Shaping a nanobody against a GreA/GreB domain protein

The target is a Chloroflexota bacterium protein containing the C-terminal domain of the GreA/GreB transcription elongation factors.

Target sequence: MTTIVCDRDTVKVGSRVRVLFSDGEEEYTIVGVEDADAVSRRISMESPLAVALLGHGAGEQVKVRAPGGLRAVTILDIASIY

Its binding site is made mostly of strands, with a few loop residues, and mixes hydrophobic, polar and charged side chains. The binder is a 121-residue nanobody, numbered sequentially rather than by an antibody scheme.

Starting nanobody: QVQLVETGGGSVQAGDSLTLSCAASERIENAVALGWYRQVPGKEREPVAALFVNLDIANYADSVEGRFTISRDNAKNTMYLRMSSLKPEDTAVYYCAAYFLGPRRVVERYWGQGTQVTVSS

This is the structural model for those sequences.
Amino acid sequence: MTTIVCDRDTVKVGSRVRVLFSDGEEEYTIVGVEDADAVSRRISMESPLAVALLGHGAGEQVKVRAPGGLRAVTILDIASIY
Amino acid sequence: QVQLVETGGGSVQAGDSLTLSCAASERIENAVALGWYRQVPGKEREPVAALFVNLDIANYADSVEGRFTISRDNAKNTMYLRMSSLKPEDTAVYYCAAYFLGPRRVVERYWGQGTQVTVSS
């Protein structure tokens, strides 16, 4: 398998992202729509959370539209699954 | 290495107020986020309050919403947790936390040593 050295500066499809919400830290992997799986924390690139995170870097804070309104999230760490 | 020191814990009666302080060795105005956590013996440390510094938004756990307030004083390099209408369920060791973007482009979390808060009926 060829290892691709990816720029970890921003969130992309294929990123594993650790984030801080007000109620704790979570980790998600951003994947294509057909590969999404909530149990394994694989979220679709089209999901509200993924859309908010894509293109942002560690230390950045974004707002995510959720059922209860806009929620703040801080990006703690970005890693590539490749 | 960031050092955080909590003060202000103690024993109080239900319904009382108490303010915790957390002095930092680094400028908290440069933190990405600031927070307070608490831990009851035998349970995991749980979030209580968070201040998202760049967004200037404070969020709280449901159990403390409306009773606790996180704040900071950049000149004193100190964050605070004002706790009012305290309940026996609030008894825990309280920890401050600060989140800084490190040189490896990973946000690092730093903990204080903890301060005990005990609320009697």

All structures and binding outcomes here come from computation, and none has been measured. Each trial makes substitutions in the template, the best nanobody so far, and is compared with it.

Judge I57->E/R104->S: does predicted binding drop? No, it holds about steady. In CDR2, I57 only grazes target K63, whereas E57 forms a salt bridge with it. Position 104 in CDR3 has no lasting target contact either way. The new charge pair brings no evident net benefit, and the template stays.

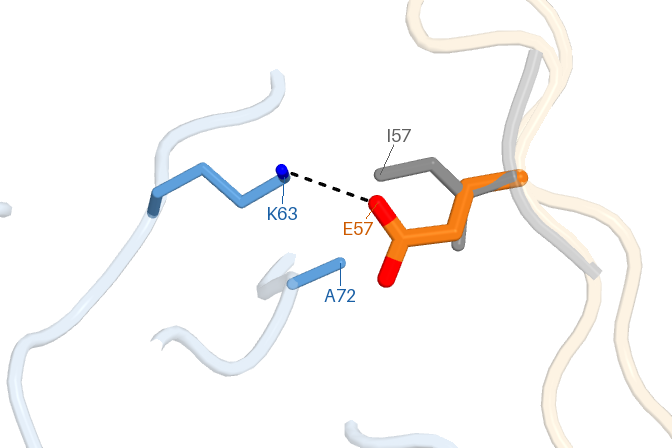
I57->E beside target K63 and A72, with the old side chain gray, the new one orange and target residues blue. Only one of the repeated predictions is pictured each time, with dashes for its possible hydrogen bonds; the text goes by what most predictions agree on, which may be fewer bonds.

A quick check on A33->T/V53->T: gain, loss or wash? A large predicted gain. In CDR1, A33 merely brushes target L20 and Q61, while T33 rests against L20 and hydrogen-bonds to target Q61 and T74. Position 53 in CDR2 only skims Q61 before and after. Threonine's methyl and hydroxyl at 33 probably suit this mixed patch, though neither substitution is tested alone. Both enter the template.

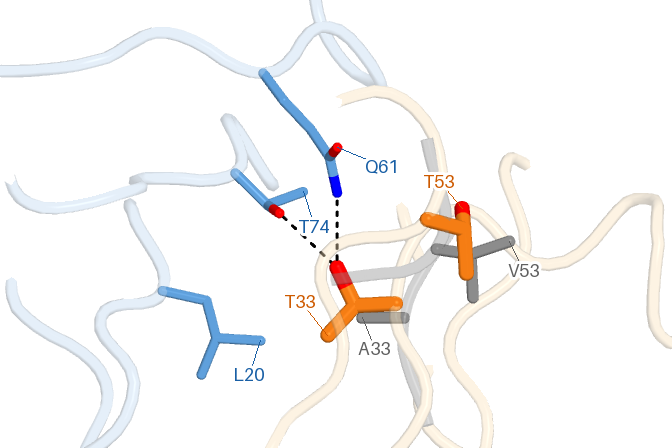
A33->T/V53->T with target L20, Q61 and T74.

What is the verdict on F52->T/R109->M? Unfavourable, with far weaker predicted binding. F52 in CDR2 lies across target F21, S22, Q61, A72, V73 and T74, and R109 in CDR3 forms a salt bridge with target E25. The variant cannot be placed reliably on the target. Losing the broad ring, the charge or both could be responsible.

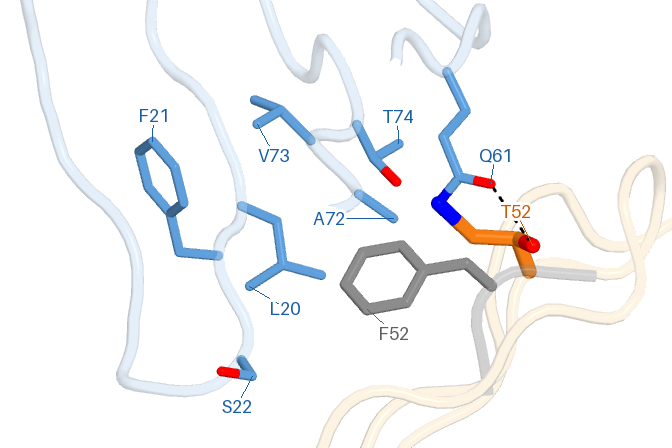
F52->T among target F21, S22, Q61, A72, V73 and T74.

How does N59->S/V106->L/V107->R affect recognition of the target? Predicted recognition suffers badly. In the template, CDR2's N59 meets target S22. In CDR3, V106 touches target D77, and V107 lies against target L76, their backbones hydrogen-bonded. A long, charged arginine might disturb that pairing, but with no dependable bound structure the cause stays open. Nothing is kept.

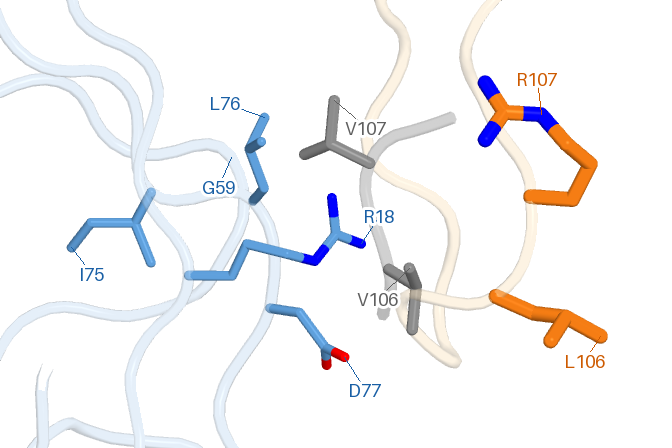
V106->L/V107->R overlaid on the template's pose, near target I75, L76 and D77.

Consider F52->M/R105->K/R109->G: does predicted binding drop? Yes, steeply, and the binding arrangement becomes uncertain. Methionine is hydrophobic but lacks F52's flat ring. Lysine retains the charge that CDR3's R105 pairs with target D9, while glycine removes the side chain that reaches target E25. Positions 52 and 109 again change together, so their effects cannot be separated.

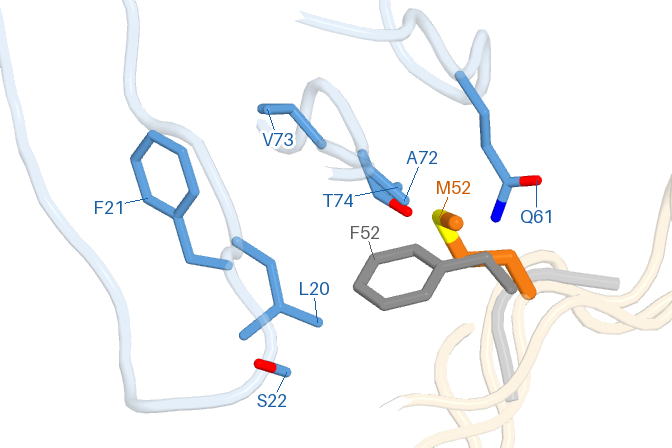
F52->M overlaid on the template's pose, near target F21, Q61 and V73.

Is F52->V/V107->A/R109->K a gain, a loss or a wash? A large predicted loss, again without a trustworthy placement. Valine offers less surface than F52, and alanine less than V107 presents to target L76. Keeping a positive charge at 109 does not rescue this combination, which suggests that hydrophobic bulk, or arginine's particular reach, matters.

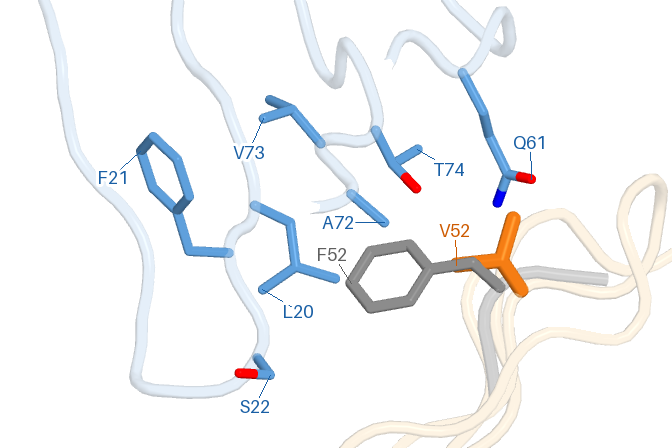
F52->V overlaid on the template's pose, near target F21, Q61 and V73.

What is the verdict on N59->R/Y99->R/L101->S? Strongly unfavourable for predicted binding. The template sets N59 against target S22, and CDR3's Y99 and L101 against target L20 and A58 respectively. No clear bound arrangement emerges for the variant. Offering charged and polar groups to those two nonpolar residues is a plausible cause, and the template stands.

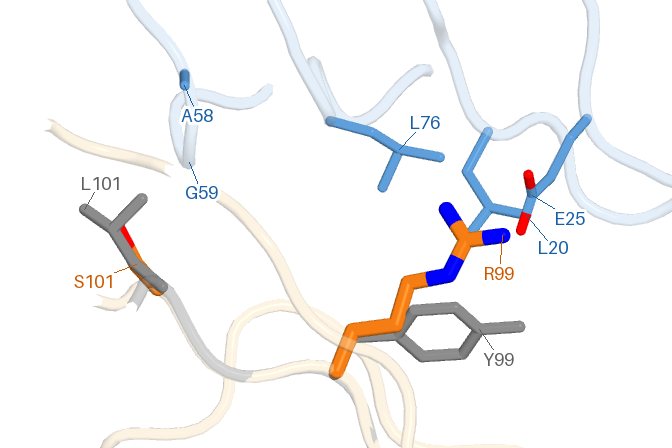
Y99->R/L101->S overlaid on the template's pose, near target L20, A58 and L76.

What does I57->Y/R109->Y do to recognition? It is predicted to suffer greatly. In this template I57 sits against target K63 and A72. Tyrosine may crowd that spot, and at 109 it cannot reproduce the salt bridge to target E25. Both explanations are tentative because the variant's position on the target is unresolved.

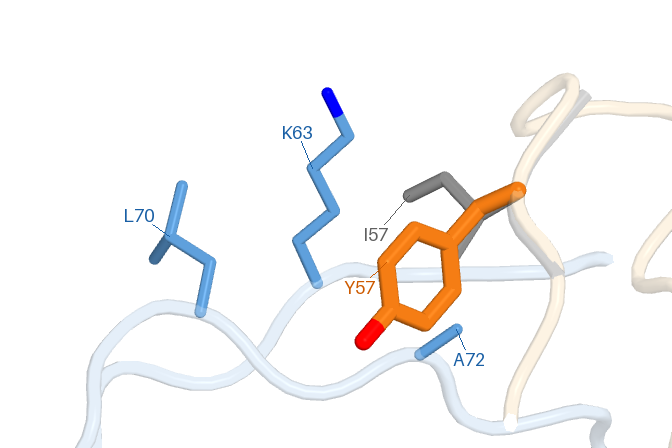
I57->Y overlaid on the template's pose, near target K63, L70 and A72.

Judge I57->E/N59->R/G102->R: does predicted binding drop? No, it climbs. E57 trades isoleucine's contacts with target K63 and A72 for a salt bridge to K63. R59 still meets target S22 and adds a hydrogen bond to the backbone of target L70. CDR3 position 102 makes no steady contact either way. Since I57->E appeared earlier in a neutral pair, R59's longer reach may be helping, but this is not isolated. All three join the template.

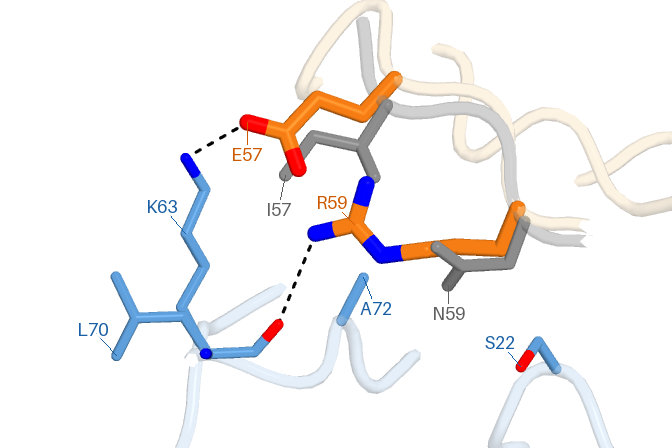
I57->E/N59->R with target S22, K63, L70 and A72.

A quick check on T33->V/L55->F: gain, loss or wash? A predicted loss. V33 touches target L20 and T74 but lacks the hydroxyl that bonded to Q61 and T74. In CDR2, F55 adds contact with target V62 but loses L55's backbone hydrogen bond to Q61. Elsewhere, binder A50 leaves target S22, binder F52 leaves target F21 and V73, and binder R59 nears the like-charged target K63. The lost bonds and disturbed fit may both contribute.

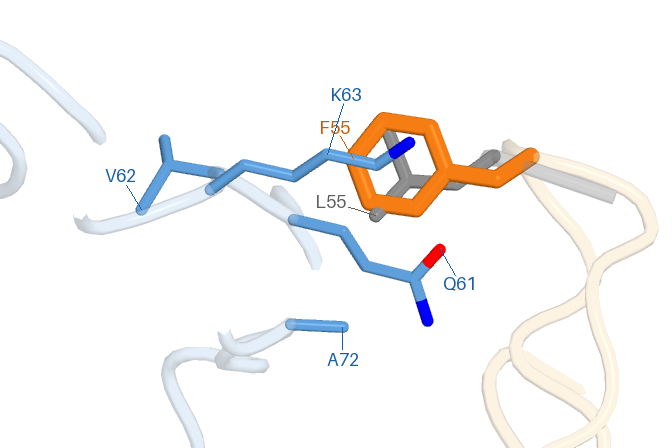
L55->F with target Q61, V62, K63 and A72.

What is the verdict on Y99->N/L101->I? Unfavourable, with much weaker modelled binding. N99 scarcely reaches target L20, and I101 only grazes target A58, where their predecessors sat firmly. Binder V107 picks up contact with A58, but binder V106 loses target D77. This part of CDR3 appears to depend on side-chain size and shape.

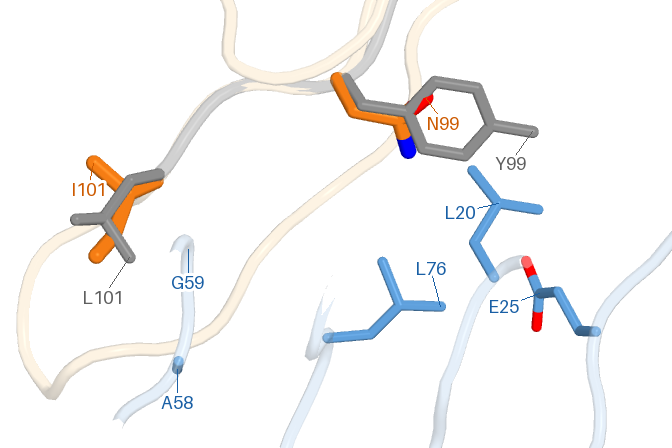
Y99->N/L101->I with target L20, A58, G59 and L76.

How does T33->N/N54->T affect recognition? Predicted recognition improves. N33 preserves the contact with target L20 and the hydrogen bonds to target Q61 and T74. In CDR2, T54 keeps the backbone hydrogen bond to Q61 and now also nestles against that residue. A closer fit around Q61 may explain the gain, although either substitution could contribute. Both are carried forward.

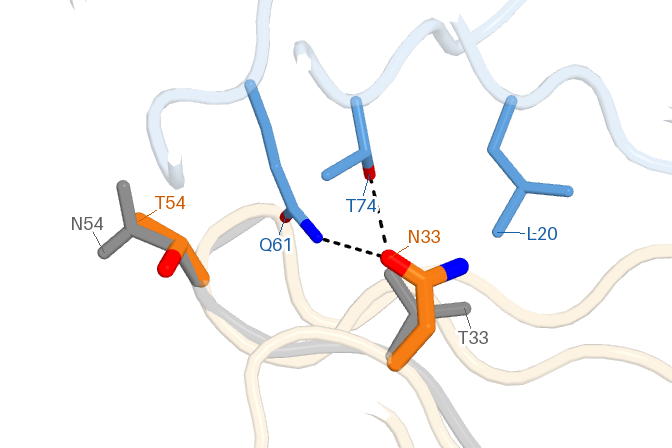
T33->N/N54->T with target L20, Q61 and T74.

Consider T54->V/L55->E/R109->D: does predicted binding drop? Yes, sharply. V54 retains threonine's contacts. E55 gains a salt bridge to target K63 but gives up leucine's fit against target Q61, K63 and A72, along with its backbone hydrogen bond. D109 puts a negative charge beside target E25, where arginine was attracted. Repulsion and lost packing probably outweigh the new bridge.

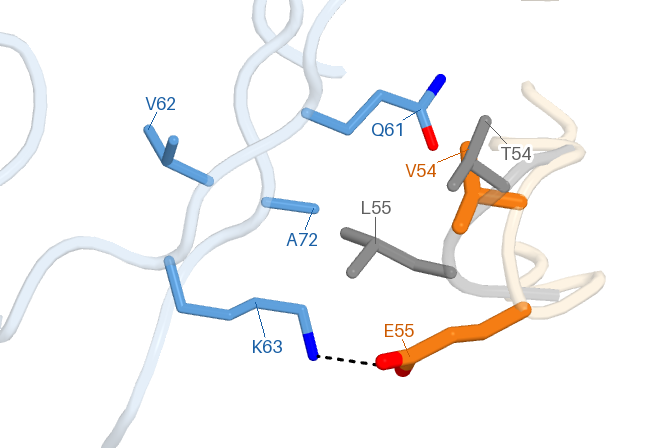
T54->V/L55->E with target Q61, V62, K63 and A72.

Is V32->I/T54->I a gain, a loss or a wash? A predicted wash. In CDR1, I32 keeps valine's contact with target G59 and backbone hydrogen bond to target Q61, while leaning on Q61 instead of T74. I54 makes the same contacts as T54. These positions seem to tolerate a little more bulk, but the template is unchanged.

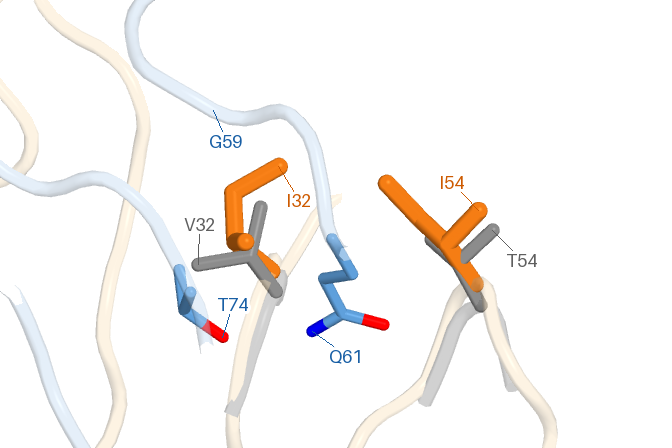
V32->I/T54->I with target G59, Q61 and T74.

What is the verdict on Y99->G/V106->I? Unfavourable, with far weaker binding expected. Glycine loses tyrosine's contact with target L20, and I106 only skims target D77 and A58. The nanobody shifts, and its V32 parts from target T74. The missing ring is a likely cause, consistent with the other replacements of Y99, though I106 may share the blame.

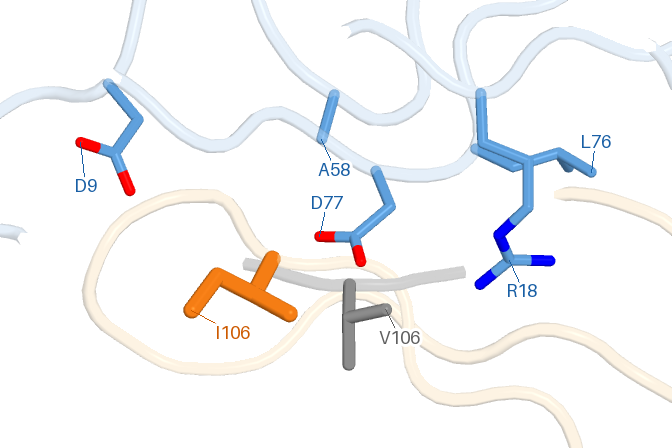
V106->I with target R18, A58, L76 and D77.

What does T54->P/L101->M do to recognition? Predicted recognition suffers. P54 still touches target Q61 but loses the backbone hydrogen bond, plausibly because proline has no amide hydrogen to donate. M101 maintains contact with target A58. Binder V32 and L55 also lose target G59 and A72 respectively, suggesting a disturbed fit around Q61. Neither substitution is kept.

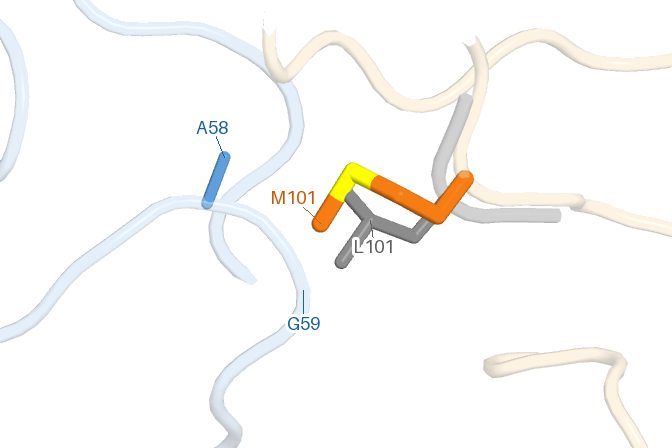
L101->M with target A58 and G59.

The best design overall carries A33->N/V53->T/N54->T/I57->E/N59->R/G102->R relative to the start. It is predicted to bind far better, with a confidently modelled interface.

Final nanobody: QVQLVETGGGSVQAGDSLTLSCAASERIENAVNLGWYRQVPGKEREPVAALFTTLDEARYADSVEGRFTISRDNAKNTMYLRMSSLKPEDTAVYYCAAYFLRPRRVVERYWGQGTQVTVSS

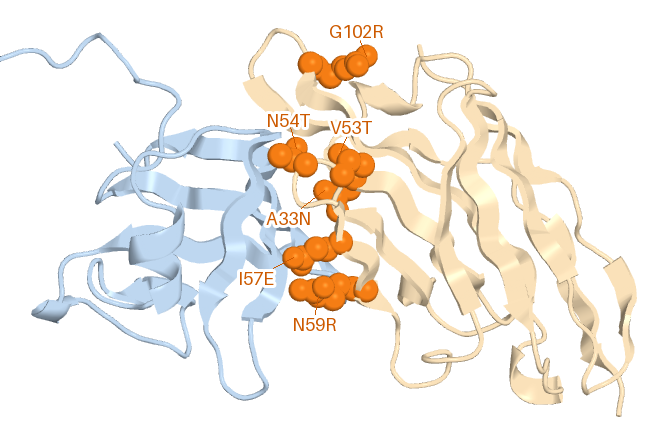
The final complex, with the target pale blue, the nanobody pale orange and side chains that differ from the start as orange spheres.

The predictions favour a binder that surrounds target Q61 with hydrogen bonds. Binder position 33 suits a compact polar residue, asparagine or threonine, that bonds to target Q61 and T74 while touching L20. Binder positions 32, 54 and 55 add backbone hydrogen bonds to Q61, with some side-chain freedom at 32 and 54. Binder E57 complements target K63, and R59 rests on target S22, although its bond to target L70 is absent from the final model.

They also favour keeping the binder's aromatic F52 and Y99, aliphatic L55, L101, V106 and V107, and arginines 105 and 109 opposite target D9 and E25. These preferences are inferred from combined substitutions, so individual shares remain uncertain. The changes to avoid, on this evidence, are removing either ring, replacing R109, putting a charge at 55 or 107, removing the hydrogen-bonding group at 33 and introducing proline at 54.